Scientist: The target is a bacterial aldolase: MTGFKGSYSGKTLANRGKGEERRFEMEQEIRFKAESRRSRMLGRWLAGKFKMSADEAEAYEMQVLHADLHRPGAEDVIDKVMHDIKARHAKITEKEVRKELEHLYAVAYEQITNENKKKKA

The starting nanobody, numbered sequentially along its chain, is: EVQLVESGGGTVQPGGSLRLSCEVSGTTFDILAYGWDRQAPGKQRELVATITSGDETDYADSVKGRFAISRDKDKNTVYLEMNNLKPEDTAVYYCDVVGENKERGVYFASWGQGTQVTVSS

A model of the two together, with the target as the first chain:
Amino acid sequence: MTGFKGSYSGKTLANRGKGEERRFEMEQEIRFKAESRRSRMLGRWLAGKFKMSADEAEAYEMQVLHADLHRPGAEDVIDKVMHDIKARHAKITEKEVRKELEHLYAVAYEQITNENKKKKA
Amino acid sequence: EVQLVESGGGTVQPGGSLRLSCEVSGTTFDILAYGWDRQAPGKQRELVATITSGDETDYADSVKGRFAISRDKDKNTVYLEMNNLKPEDTAVYYCDVVGENKERGVYFASWGQGTQVTVSS
Repeated sequence: MTGFKGSYSGKTLANRGKGEERRFEMEQEIRFKAESRRSRMLGRWLAGKFKMSADEAEAYEMQVLHADLHRPGAEDVIDKVMHDIKARHAKITEKEVRKELEHLYAVAYEQITNENKKKKA
Repeated sequence: EVQLVESGGGTVQPGGSLRLSCEVSGTTFDILAYGWDRQAPGKQRELVATITSGDETDYADSVKGRFAISRDKDKNTVYLEMNNLKPEDTAVYYCDVVGENKERGVYFASWGQGTQVTVSS
């Protein structure tokens, strides 16, 4: 059976209130965008720690994003990056990764919100 | 609508080889990466091999050195060469694609129906 992970449809939240339904759809879309953007940003942060070239860093970002989209939640991302950290003997803990992931989500969320305001201009 | 069709599964003895194929069609988005996942009975789905649009590969430790992912850009086809197969490799294997819809600013993944691989003595 084929599957899909990405932007969230508003159908499962059928609500007849136009204003609240539209706001809810927008917020779900922002969350999905922020989650995947943070995964790319985490990949970039780690690629810097791993001293990767620009091409290697871009590939690594995609690999981290791939792990994120594989299943719902952040655990696949954390499993992927902790494995990579161990394989490279880097001194980065899971606690640090989870903290950075939370930070990057907030950064990504703000970026996306600002981008939406500029599209209205 | 994206379509992914896996083929090449079957039953082999330990030490055997198989080559899986996946034809990807109907894309309306930029493809960033392809992957192969697997799910054995009672286990979580596992991402086993990935290849980026820049041809950078990554593998799970359990298959590294035995599996090789590749693609044919002209045919939009991705392959998984599986060598020295073990009973632990028995699973349904899924092809996936990761893409970006730039109009919506979202990343997403899609995967096919899967093909059964059985390794038994």

Colleague: Every structure and binding effect here is computed, not measured.

Scientist: Binder Y107 lies against target S36, R40 and L65 and hydrogen-bonds to R40. Does Y107->Q favour binding or disfavour it?

Colleague: It strongly disfavours it in the predictions, and no reliable bound arrangement emerges. Glutamine can hydrogen-bond, but probably cannot replace the ring's broad packing surface.

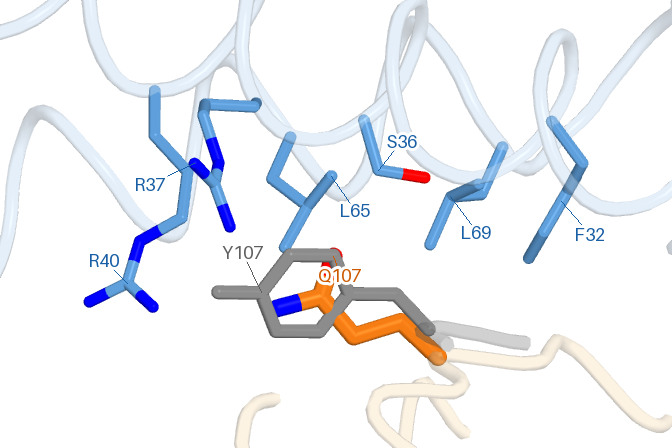
Y107->Q near target S36, R40 and L65, with the old side chain gray, the new one orange and target residues blue. Each close-up shows one of several predicted models, with close polar atoms joined by dashes; the text follows the consensus of the predictions, so the two can differ.

Scientist: Binder V106 touches target K33. True or false: V106->Y makes a weaker binder.

Colleague: False; predicted binding barely shifts, so the starting design stays. Tyrosine rests on target F32 instead, apparently an even trade.

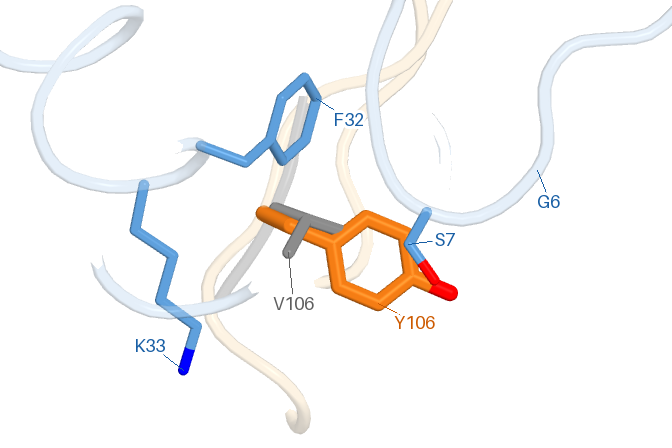
V106->Y beside target F32 and K33.

Scientist: In the binder's CDR2, T50 sits against target H66. Does T50->Q make a better binder?

Colleague: Yes, it is predicted to, and this variant becomes the incumbent. Glutamine meets target M62 and Q63, probably thanks to its longer reach. Binder A33 also gains M62, while binder D37 moves its hydrogen bond from target H70 to H66.

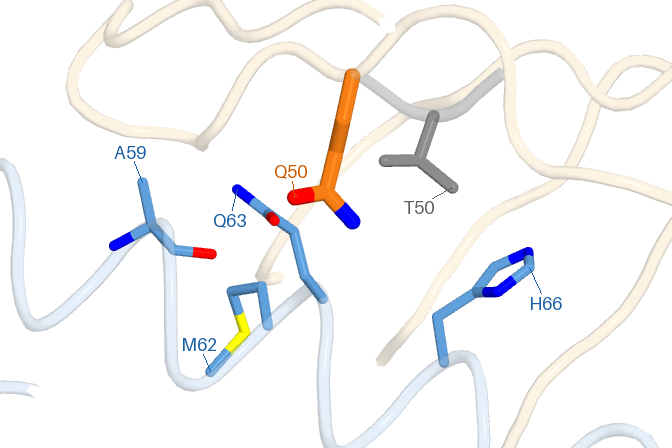
T50->Q among target M62, Q63 and H66.

Scientist: Binder D55 has no lasting target contact, and V106 now touches target F32 and K33. Does D55->T/V106->Y favour binding or disfavour it?

Colleague: It favours modelled binding, and both substitutions carry forward. T55 makes no lasting contact either, and Y106 keeps only target K33, so the contacts don't explain the gain. V106->Y alone is neutral in the starting design, but the background differs, so neither gets sole credit.

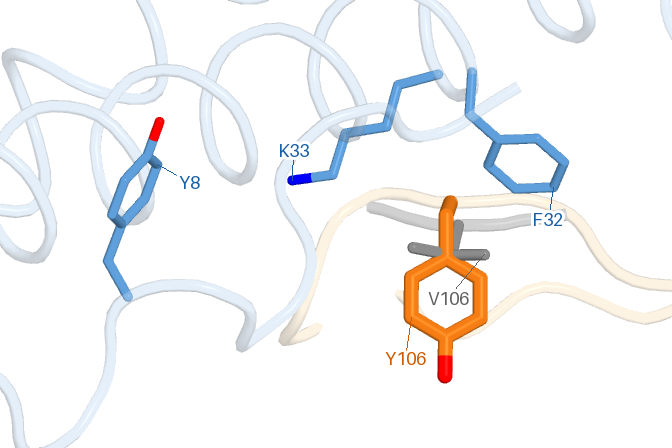
V106->Y with target Y8, F32 and K33.

Scientist: V98, in the binder's CDR3, rests against target L65 and H66. True or false: V98->G weakens binding.

Colleague: True, it is predicted to become far weaker, with no dependable placement on the target. Glycine likely removes hydrophobic packing and loosens the base of the loop.

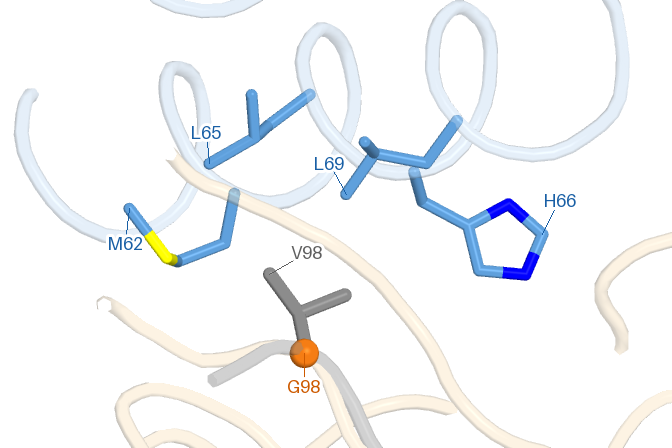
V98->G laid onto the earlier design's pose, near target L65, H66 and L69.

Scientist: Binder Y107 now covers target S36, R37, R40 and L65, still hydrogen-bonding to R40. Does Y107->D improve the binder?

Colleague: No, the prediction is a much worse one. Aspartate touches target S36 and L65, hydrogen-bonds to S36 and forms a salt bridge with R40, which binder E100 also pairs with. Charge pairing apparently cannot repay the lost ring, perhaps because stripping water from charges is costly.

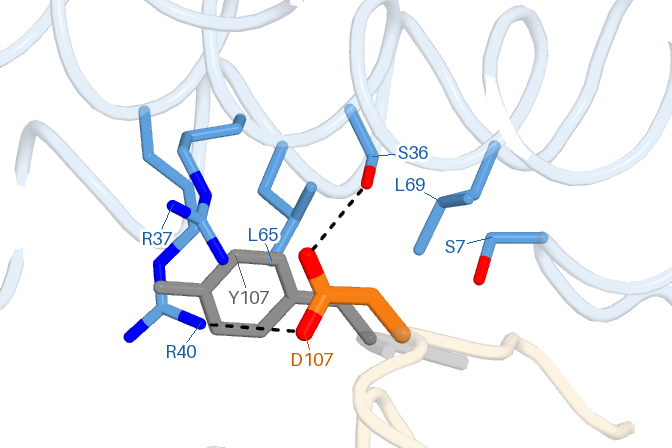
Y107->D facing target S36, R40 and L65.

Scientist: With those same tyrosine contacts at stake, does Y107->Q favour or disfavour binding in this incumbent?

Colleague: It heavily disfavours computed binding. The binder shifts, and glutamine holds only target L65. Binder E100 pairs with target R40, but that seems too little to replace the ring's packing.

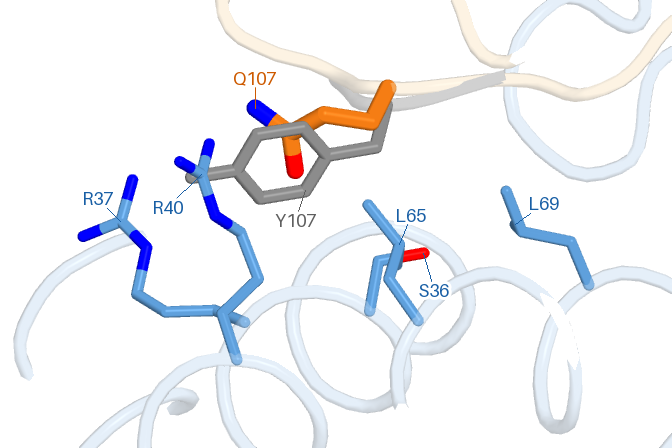
Y107->Q near target S36, R37, R40 and L65.

Scientist: In CDR1, binder L32 leans on target M62. True or false: L32->V makes a weaker binder.

Colleague: True, predicted binding weakens. Valine still touches M62, but the pose moves and binder A33 and Q50 lose that methionine, while framework Q44 and R45 pick up target R71 and H70. The shorter side chain may unsettle the cluster around M62.

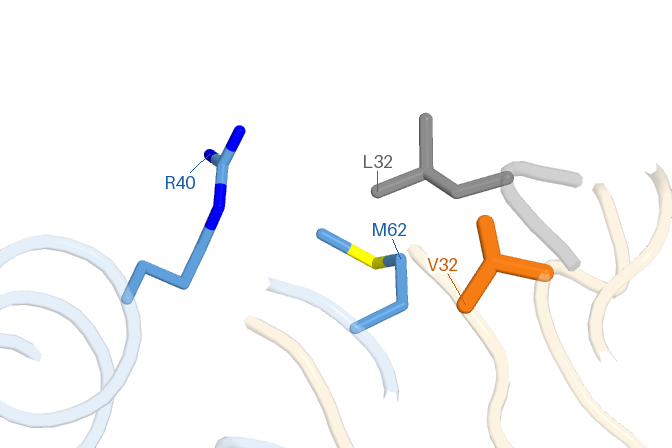
L32->V with target R40 and M62.

Scientist: Besides L32 on target M62, binder E56 lies against target A59 and the similarly charged D55. Does L32->T/E56->V make a better binder?

Colleague: No, a far worse one is predicted. The binder shifts and threonine only grazes M62, while valine keeps both neighbours without the charge repulsion. Losing leucine is a plausible cause, given L32->V, but the two effects aren't separated.

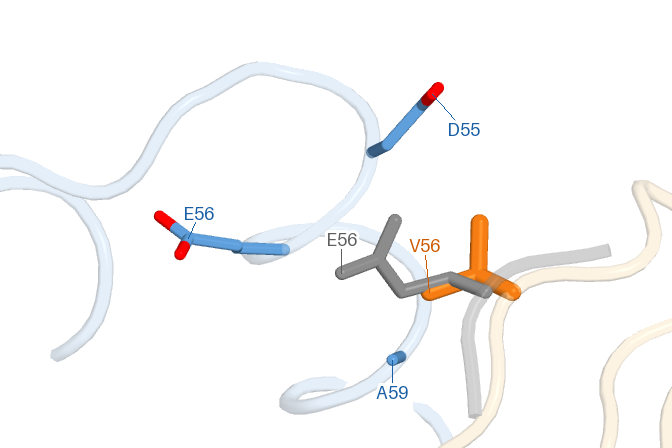
Binder E56->V beside target D55, E56 and A59.

Scientist: Binder R104 has a salt bridge to target E29 and a backbone hydrogen bond to target K33. Does R104->F favour binding or disfavour it?

Colleague: Neither, the predictions suggest, and the incumbent stays. Phenylalanine keeps the backbone bond and loses the salt bridge, which therefore seems to contribute little.

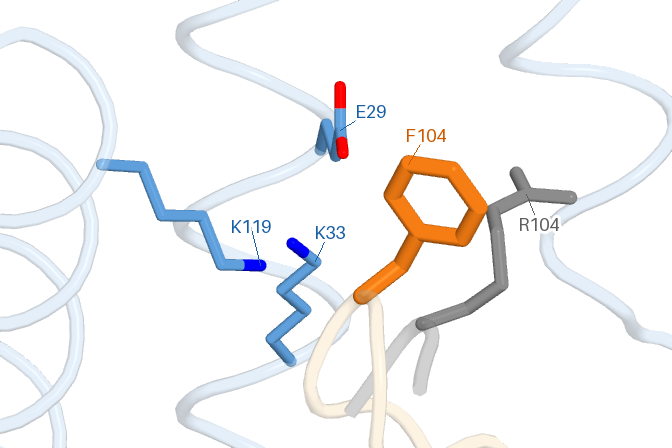
R104->F near target E29, K33 and K119.

Scientist: Back to binder Y107, spanning target S36, R37, R40 and L65. True or false: Y107->S weakens binding.

Colleague: True, modelled binding falls sharply. Serine retains only L65 and the pose changes, with binder E100 reaching target R40 and binder Y106 reaching target F32. Serine is probably too small to bridge these helical stretches.

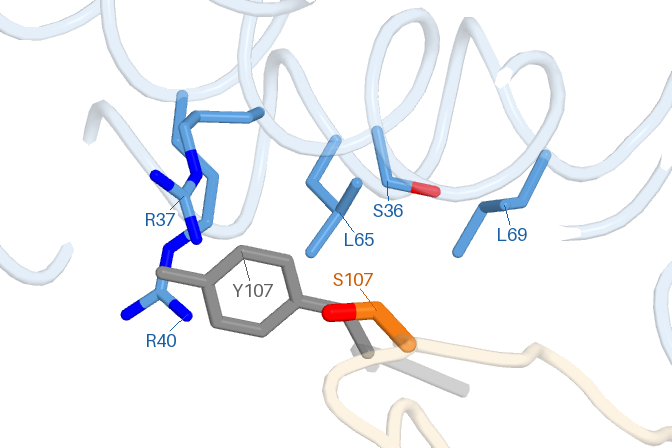
Y107->S among target S36, R37, R40 and L65.

Scientist: Binder D58 touches target Q63, binder G99 has no stable partner, and binder G105 just brushes target K33 and R37. Does D58->F/G99->L/G105->R make a better binder?

Colleague: Yes, by prediction, and all three enter the incumbent. F58 keeps Q63, and L99 finds no stable partner. R105 lies along target R37 and E115, with a backbone hydrogen bond to the former and a salt bridge to the latter, which may outweigh repulsion between the arginines. Binder Q50 also gains a hydrogen bond to target M62's backbone. No single substitution can be credited.

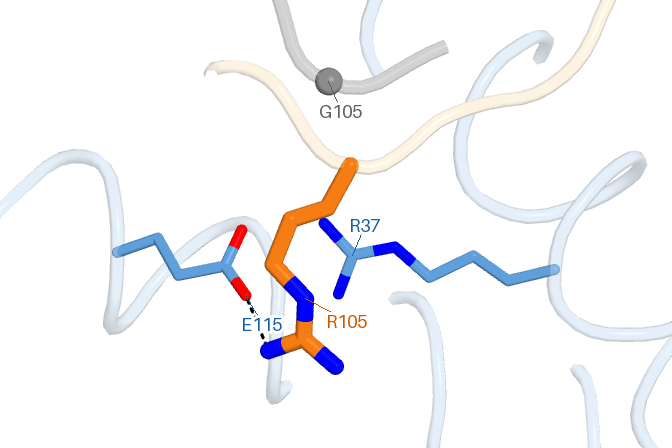
G105->R beside target R37 and E115.

Scientist: Binder F108 only skims target F32 and L69. Does F108->Y favour binding or disfavour it?

Colleague: Neither, as modelled, so F108 stays. Tyrosine lightly brushes target G6, S7 and L69, while binder R105 and Y107 each lose an interaction with target R37. The added hydroxyl seems to find no useful partner.

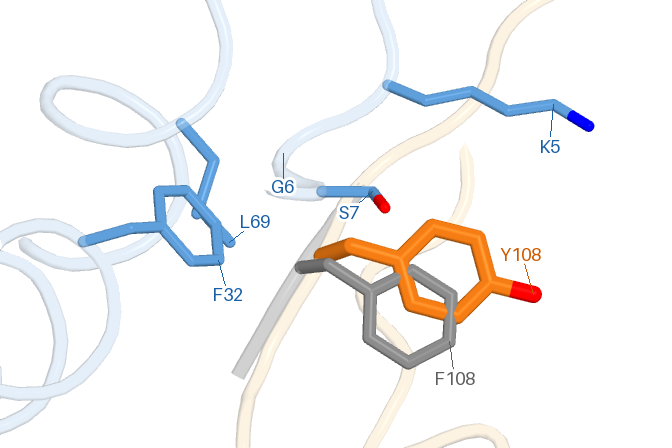
F108->Y near target G6, S7, F32 and L69.

Scientist: Binder Q50 rests on target M62 and hydrogen-bonds to the backbone of M62 and Q63. True or false: Q50->S makes a weaker binder.

Colleague: True, it is expected to be far weaker. Serine makes no sustained contact, and binder T52 loses M62 too. Like the original threonine, serine is polar but probably too short to reach that backbone.

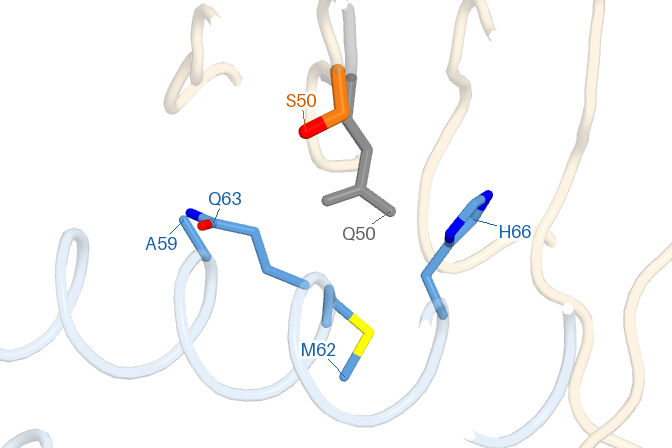
Q50->S facing target M62, Q63 and H66.

Scientist: Binder V98 touches target L65, while binder Y107 keeps its four neighbours and its hydrogen bond to target R40. Does V98->L/Y107->Q improve the binder?

Colleague: No, predicted binding is about the same, and the incumbent stands. Glutamine touches only L65, but leucine spreads across target M62, L65 and H66. That extra packing may offset the missing ring, although Y107->Q alone is costly in earlier backgrounds and untested in this one, so intervening substitutions could also contribute.

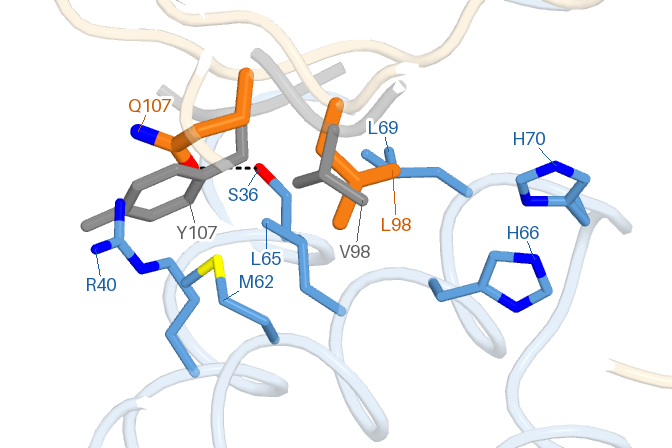
V98->L/Y107->Q with target R40, M62, L65 and H66.

Scientist: Starting from that same tyrosine, bonded to target R40, does Y107->W favour binding or disfavour it?

Colleague: Neither, it seems from the predictions, so tyrosine remains. Tryptophan covers target S36, R37, R40 and L65 without the hydrogen bond, suggesting that aromatic packing matters more than the hydroxyl.

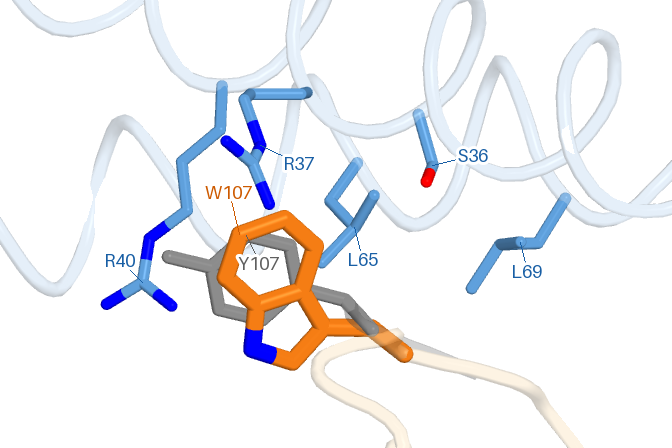
Y107->W against target S36, R37, R40 and L65.

Scientist: Which design is best overall?

Colleague: The one carrying T50->Q/D55->T/D58->F/G99->L/G105->R/V106->Y, predicted to bind far better than the start, with a confidently modelled interface: EVQLVESGGGTVQPGGSLRLSCEVSGTTFDILAYGWDRQAPGKQRELVAQITSGTETFYADSVKGRFAISRDKDKNTVYLEMNNLKPEDTAVYYCDVVLENKERRYYFASWGQGTQVTVSS

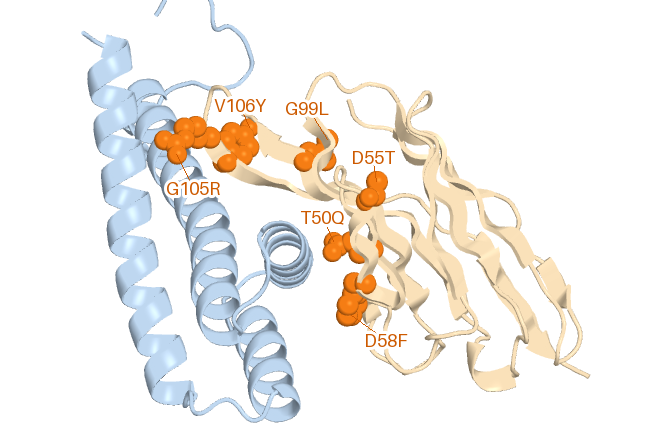
The whole final complex, with the target pale blue, the binder pale orange and side chains that differ from the start as orange spheres.

Scientist: What does this target want from a binder?

Colleague: The predictions favour close packing on its helices. They prefer a large aromatic at binder position 107, across target S36, R37, R40 and L65, and a hydrophobic side chain at binder 98, against L65. Around target M62, they favour leucine at binder 32 and glutamine at 50, long enough to hydrogen-bond to the backbone. Binder D37 and D96 also hydrogen-bond to target H66, though neither is varied. Arginine at binder 105 pairs with target E115, but its support comes only from a combined variant.

Binder positions 104, 106 and 108 tolerate the aromatics tried. The predictions argue against shortening 32 or 50, putting glycine at 98, or swapping the ring at 107 for a smaller polar or charged group without added packing elsewhere, even when a salt bridge results.